# Side-chain chemistry at a nanobody interface with a glucan branching protein

The site considered here, on the 1,4-alpha-glucan branching protein of Psychromonas, poses a problem of mixed chemistry. Its strands and loops place hydrophobic side chains among acids and amides, so a binder must cover nonpolar surface without depriving nearby polar groups of hydrogen-bond partners.

The target sequence, possibly a single domain of the protein, is: MSIKKQYLKSKPEVKITFEIESKDAADADSISLLSEHNDWQTIEFKKLKSGKFKVAFNVSTATCEGFQYIFQVTNSTGEQSMLLPTGADNYVDNGMNDGGQNAVLKIA

The starting nanobody (VHH) is: QLQLVESGGGLVQAGGSLRLSCTASGSTSKMGWFRQGPGKEREFVAYIFVPGGITYYADSVKGRFTISRDNAKNTLYLQMNSLKSEDTAVYYCAALYRGGSNTAVWGKGTRVTVSS

Predicted starting complex, target first:
Amino acid sequence: MSIKKQYLKSKPEVKITFEIESKDAADADSISLLSEHNDWQTIEFKKLKSGKFKVAFNVSTATCEGFQYIFQVTNSTGEQSMLLPTGADNYVDNGMNDGGQNAVLKIA
Amino acid sequence: QLQLVESGGGLVQAGGSLRLSCTASGSTSKMGWFRQGPGKEREFVAYIFVPGGITYYADSVKGRFTISRDNAKNTLYLQMNSLKSEDTAVYYCAALYRGGSNTAVWGKGTRVTVSS
């Protein structure tokens, strides 16, 4: 799993790119990002020909100090589960008393 | 301040159905249902992300319970079908503030009793 932060010079923004291989995503057929930065609306990862999954988006460095996120994976039978991403800047309890956490990415 | 009001609990025969409701007085990022059966610890049932609507269920209720939300009414629902005696519990609504810490606010609960 890789995370790329590309701070723009012309705007107070950073481009965030997540890449994950299918083997690190429970052999998922599809992956969705759930993230605080866009009010927990889903963004589906694009499945590349290499078998990697990729998603990219911009976040304001002027208004965002960081955000929580997690992945939802869907297997070949349509079963859905939550996947805690590796390589985050921090991890916090998800607040649902289910033993789960969310990943946190620092921005500003 | 965020307040949660549950309703819809009651007595139902095994195999029956109930629909629980929970109205929130504030902006939320995630809402969910939990339950505590007699002599048991509180356990997770289901939650839903707001407003995107992605859901997650405990294995024990998958296929029988459906969580949903009316965004305009700020109201969370739990449709419970094919009820079993094991589903007897006090059901609690929980929610997270939008933009706040991950400290949940809890309702007072609504009792569901499933008789054989």

Numbering is sequential along each chain and follows no antibody scheme. All changes are made to the binder, and each variant is compared with the best design so far, called the parent. Structures are computed and outcomes come from calculated interface scores, with nothing measured experimentally.

## 1. Y56D/R98H

In the starting design, Y56 rests against target M82 and R98 forms a salt bridge with target D39. The variant is inferior by the score. It has no reliably modelled position on the target, though losing an aromatic contact or a charge pair could each be costly.

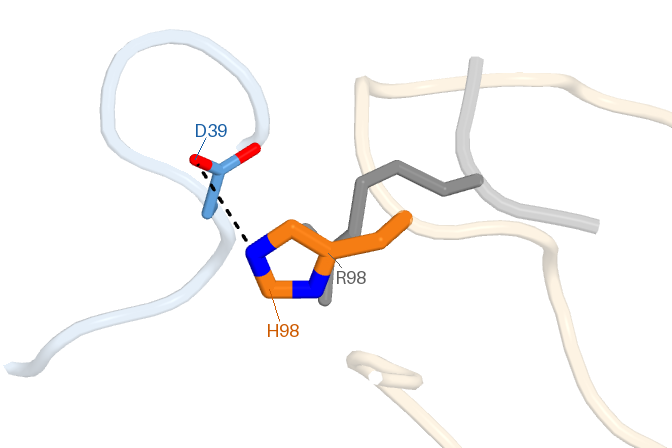
R98H beside target D39, with the old side chain gray, the new one orange and target residues blue, as in all close-ups. These views use one predicted model apiece and draw its polar contacts as dashes; the description keeps to bonds found in a majority of the models.

## 2. G52D/R98G/G99A

G52 grazes target W40 and Q41, R98 pairs with target D39, and G99 has no steady partner. By the score, this combination is inferior. Its placement is uncertain, but adding an acid while removing a base plausibly suits the D39 loop poorly.

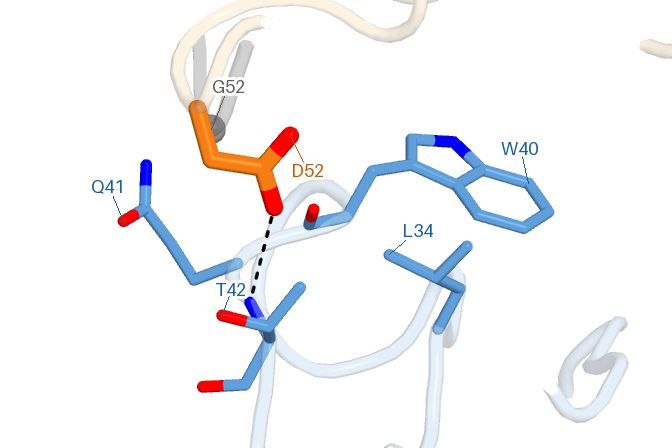
G52D with target L34, W40, Q41 and T42.

## 3. N102T

Binder N102 hydrogen-bonds to target Q68 and the D93 backbone, and lies against target N94. Threonine proves inferior by the score. No dependable complex emerges; the shorter side chain probably cannot reach both hydrogen-bond partners.

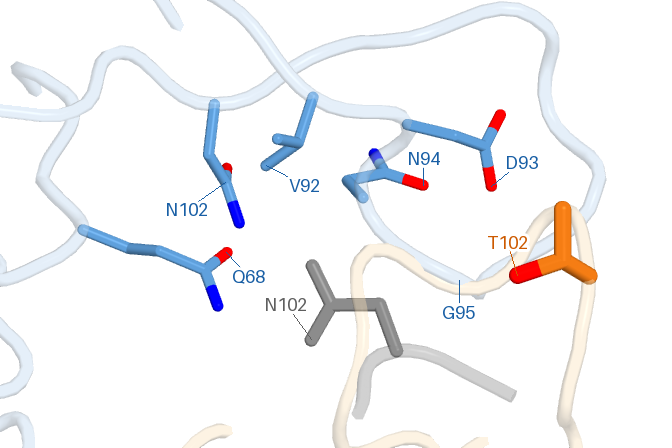
N102T laid onto the parent's pose, near target Q68, D93 and N94.

## 4. G52V/I54V

G52 only brushes target W40 and Q41, while I54 contacts target L34, T42 and Q72. This variant is far superior by the score and becomes the parent. V52 now presses against W40 and Q41, and V54 keeps the L34 contact. Filling the space beside the tryptophan is a likely benefit, although the two changes are not tested separately.

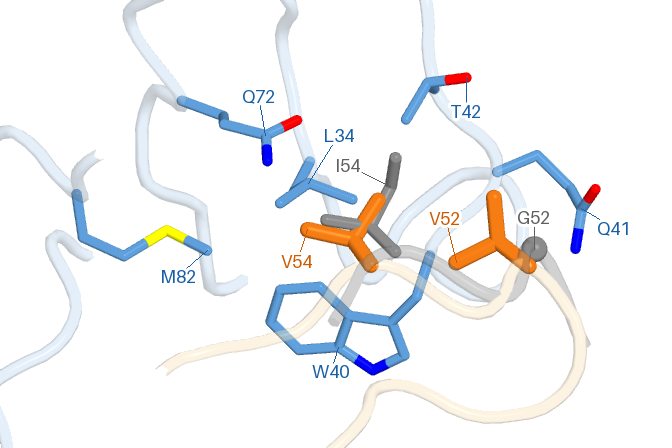
I54V and G52V with target L34, W40, Q41, T42 and Q72.

## 5. Y47N/R98H

Y47 lies against target M96, and R98 both touches and pairs with target D39. The score rates the variant far inferior. Its contacts cannot be assigned, but asparagine offers methionine little nonpolar surface, and a mostly neutral histidine is probably a poor partner for aspartate.

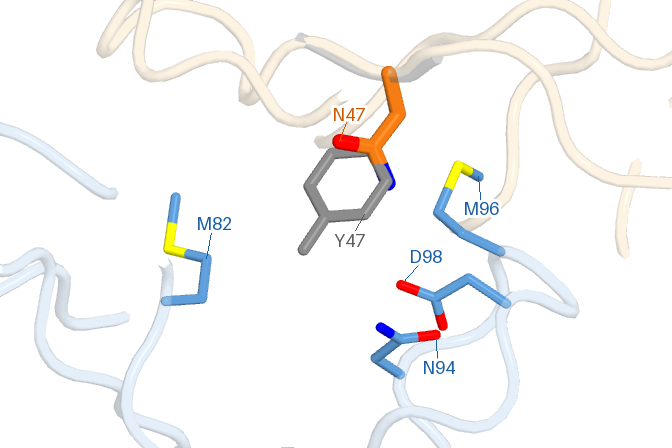
Y47N laid onto the parent's pose, near target M82, N94, M96 and D98.

## 6. K30R/V52L

K30 hydrogen-bonds to the target N94 backbone and touches target M96, while V52 meets target W40 and Q41. The result is far inferior by the score, and the nanobody cannot be placed reliably. Both changes preserve chemical character while adding bulk, which suggests limited room at one or both positions.

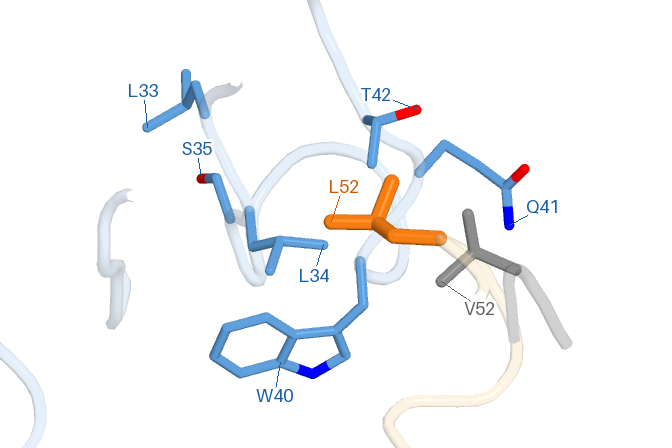
V52L laid onto the parent's pose, near target L34, W40 and Q41.

## 7. K30Q/F49L/R98Y

K30 engages target N94 and M96, F49 covers target L34 and W40, and R98 pairs with target D39. Together the changes are far inferior by the score. With no trustworthy geometry, the loss of two positive charges and the loss of the ring beside W40 are both possible causes.

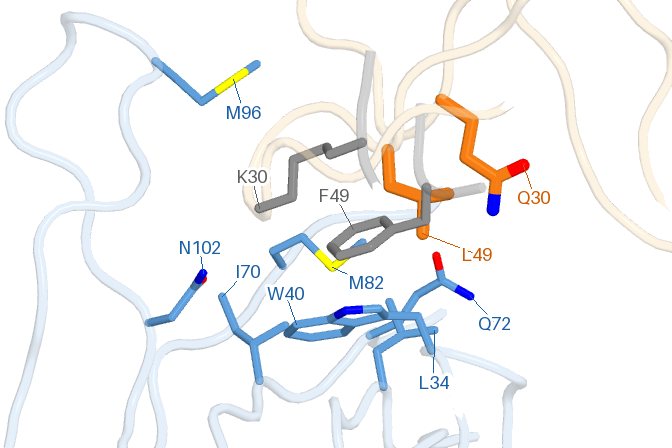
F49L and K30Q with target L34, W40, M82 and M96.

## 8. Y47Q/V54P/R98K

Y47, V54 and R98 contact target M96, L34 and D39, respectively. By the score, the variant is far inferior, and its binding mode is unresolved. Lysine keeps the charge, but its different shape, the missing tyrosine ring or proline's constraint on the backbone might each matter.

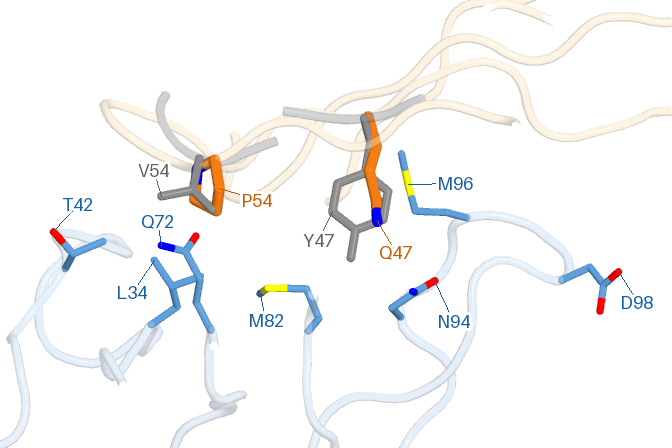
V54P and Y47Q with target L34, Q72, M96 and D98.

## 9. V52S/V54L/L96Q

V52 sits against target W40 and Q41, V54 against target L34, and L96 against target G95 and M96. This set is far inferior by the score. No clear arrangement is predicted; two nonpolar side chains turn polar and a third grows, any of which could disturb the fit.

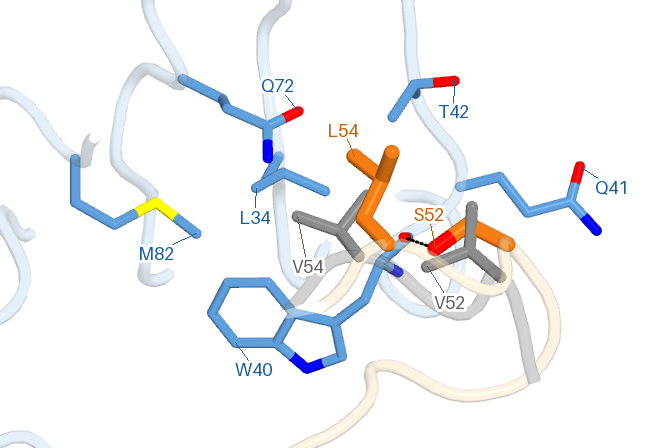
V54L and V52S with target L34, W40 and Q41.

## 10. K30L/Y56F

K30 bonds to the target N94 backbone and lies along target M96, while Y56 touches target M82. The pair is far inferior by the score. The modelled complex is uncertain, but each change deletes a polar group, and leucine cannot reproduce the lysine's charge or hydrogen bond.

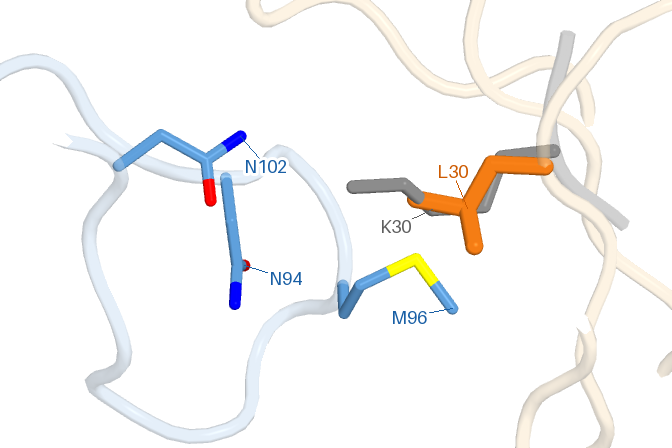
K30L with target N94, M96 and N102.

## 11. P51N

P51 makes only glancing contact with target D39 and Q41. Asparagine is inferior by the score. It hydrogen-bonds to both the backbone and side chain of D39, but binder K30 loses its bond to the target N94 backbone. The new bonds may not repay that loss and the loss of proline's rigidity.

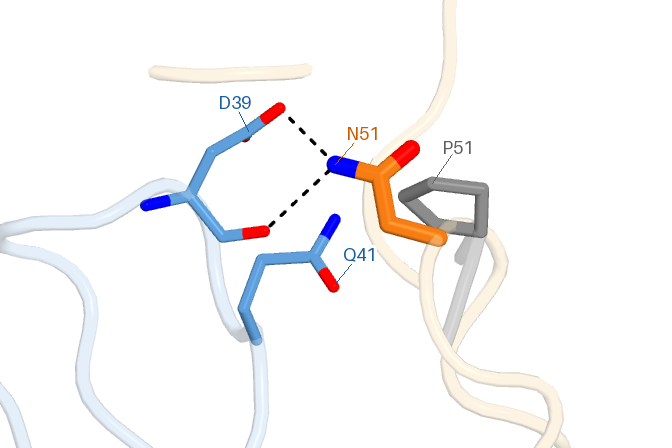
P51N with target D39 and Q41.

## 12. P51N/V52Q/N102L

P51 skims target D39 and Q41, V52 meets target W40 and Q41, and binder N102 bonds to target Q68 and D93. The score places this variant far inferior to the parent. Its contacts are indeterminate, though removing the amide at 102 or lengthening residue 52 could contribute.

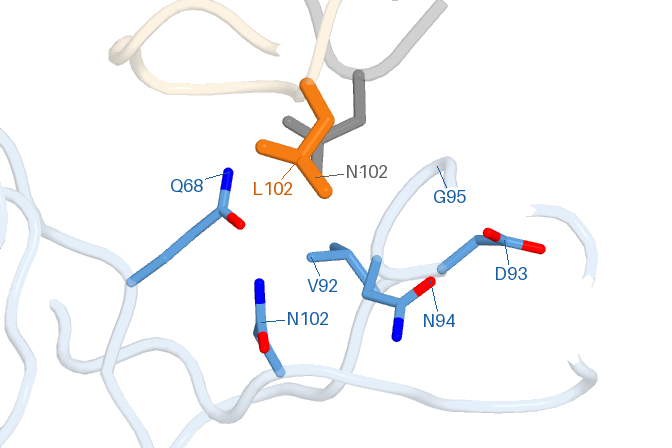
Binder N102L with target Q68, D93 and N94.

## 13. L96Q

L96 rests on target G95 and M96. Glutamine here is inferior by the score. It keeps the M96 contact and bonds to the target N94 backbone, but binder K30 loses its own bond to that backbone and binder R98 fits less closely against target D39. One hydrogen bond seems merely to replace another.

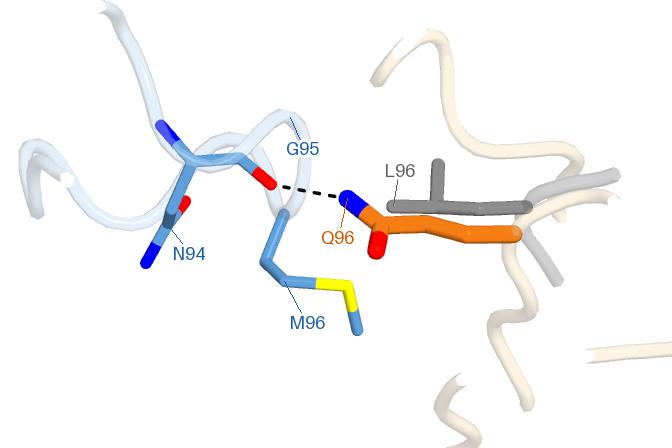
L96Q with target N94, G95 and M96.

## 14. P51N/L96Q/A104L

P51 lightly touches target D39 and Q41, L96 covers target G95 and M96, and A104 scarcely reaches G95. The combination is superior by the score and becomes the parent.

N51 bonds to D39, Q96 bonds to the target N94 backbone, and L104 settles against M96. Binder F49 gains contact with target M82 as binder Y56 loses it, while binder K30 loses its N94 bond and binder F34 leaves target N97. Since P51N and L96Q are each inferior alone, the added leucine probably tips the balance, either directly or in cooperation with them; A104L is not tested alone.

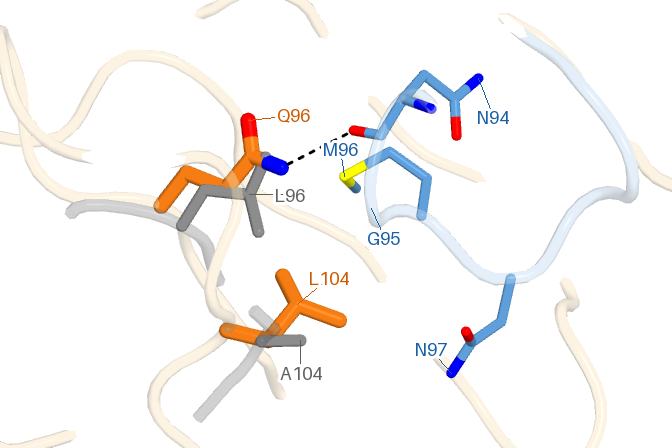
L96Q and A104L with target N94, G95, M96 and N97.

## 15. Y56I

In the new parent, Y56 lies against target D98. Isoleucine is superior by the score, and the change is carried forward. I56 contacts target M82 instead, and a branched hydrocarbon probably suits that nonpolar side chain well.

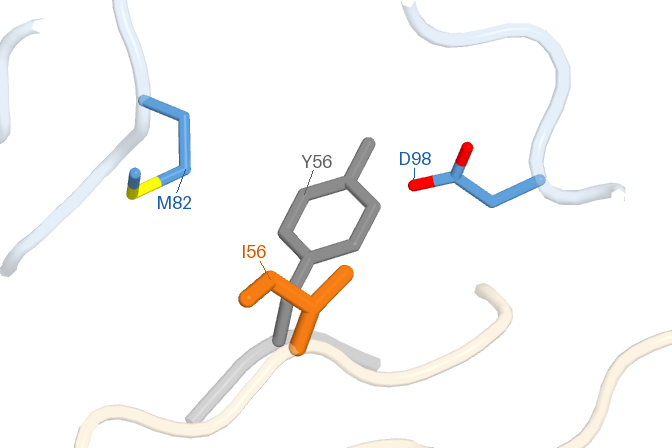
Y56I with target M82 and D98.

## 16. K30Y

K30 now touches target W40 and M96. By the score, tyrosine is far inferior. No credible placement results, perhaps because a rigid, neutral ring cannot stand in for a slender, charged chain.

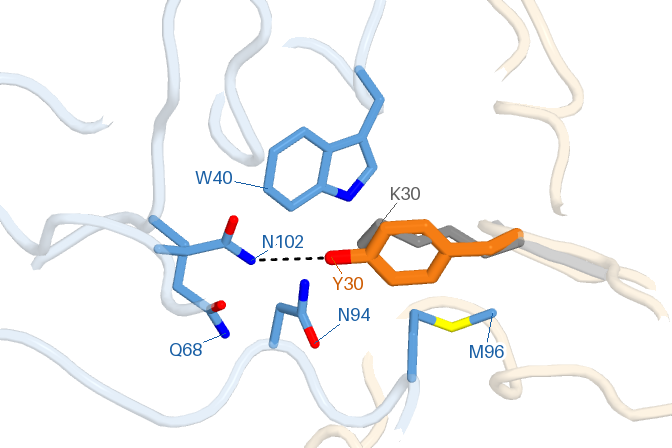
K30Y with target W40, Q68, N94 and M96.

## 17. N102L

Binder N102 still bonds to target Q68 and the D93 backbone, and touches target N94. The change is far inferior by the score. Leucine only grazes these residues and target G95. Because it is close to asparagine in size, the missing hydrogen bonds are the likely cause.

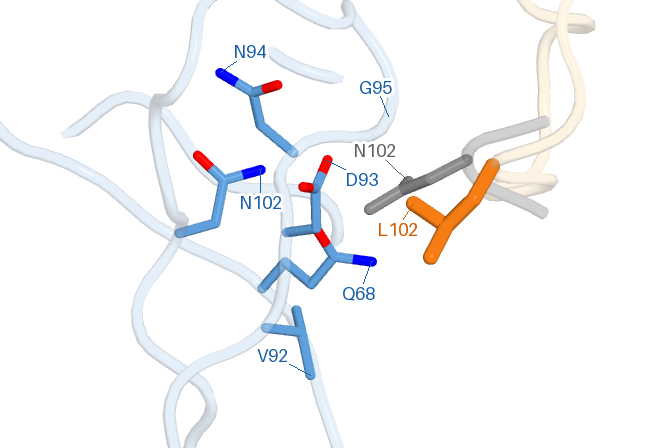
Binder N102L with target Q68, D93, N94 and G95.

## 18. V54Y/N102H

V54 contacts target L34 and Q72, while binder N102 links target Q68 and D93. This variant is far inferior by the score. Y54 moves to target Q80, S81 and M82, and H102 bonds to target E36 and Q68 but not D93. Elsewhere, binder Y47 gains a bond to target N94, binder V52 exchanges target Q41 for L34, and binder F49 leaves target W40. The larger side chains appear to shift the interface, at a cost the new contacts do not offset.

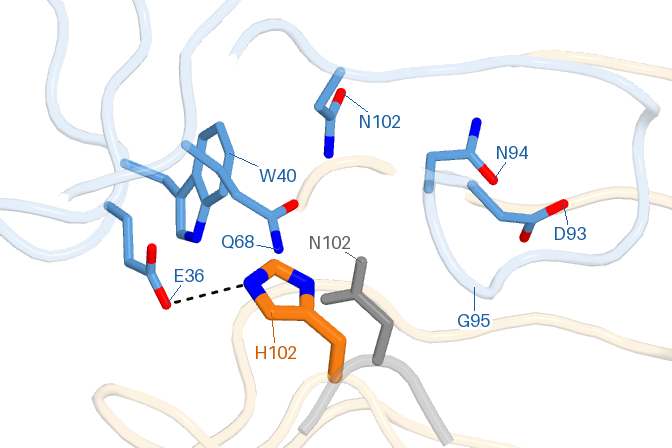
Binder N102H with target E36, W40, Q68 and D93.

## The resulting design and the preferences of the site

The best design is variant 15, which carries P51N/G52V/I54V/Y56I/L96Q/A104L. It is far superior to the start by the score, and its interface is predicted with confidence.

Its sequence is: QLQLVESGGGLVQAGGSLRLSCTASGSTSKMGWFRQGPGKEREFVAYIFVNVGVTIYADSVKGRFTISRDNAKNTLYLQMNSLKSEDTAVYYCAAQYRGGSNTLVWGKGTRVTVSS

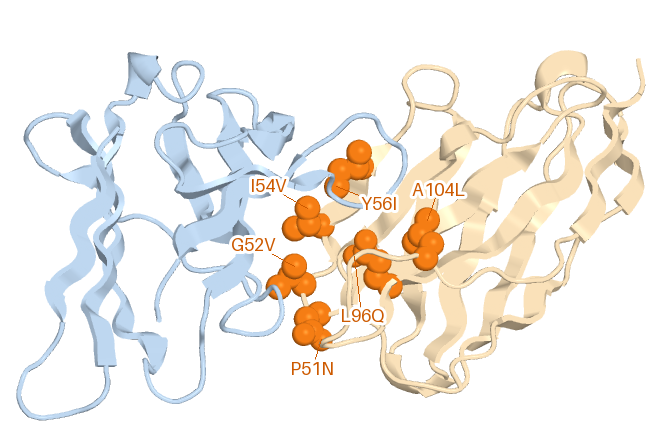
The whole final complex, with the target pale blue, the binder pale orange and side chains that differ from the start as orange spheres.

The predictions favor a binder that covers two largely nonpolar patches. On one, binder F49 spans target L34, W40 and M82, supported by compact branched residues: V52 at target Q41 and T42, V54 at target L34 and Q72, and I56 at target M82. On the other, binder K30, F34, Y47, Q96 and L104 surround target M96, while binder F44 and Y47 meet the nearby target D98.

Among polar contacts, the clearest preference is for asparagine at binder position 102, bridging target Q68 and the D93 backbone. The binder's R98 salt bridge to target D39 also appears worth keeping, although it is never changed alone. Amides at binder positions 51 and 96 are favored only in the combination that includes L104.

The predictions argue against replacing binder K30 or N102 and, on the weaker evidence of combined changes, against polar or bulkier residues at 52 and 54 or loss of the rings at 47 and 49. They also discourage adding a hydrogen bond at the expense of existing contacts unless the surrounding packing improves with it.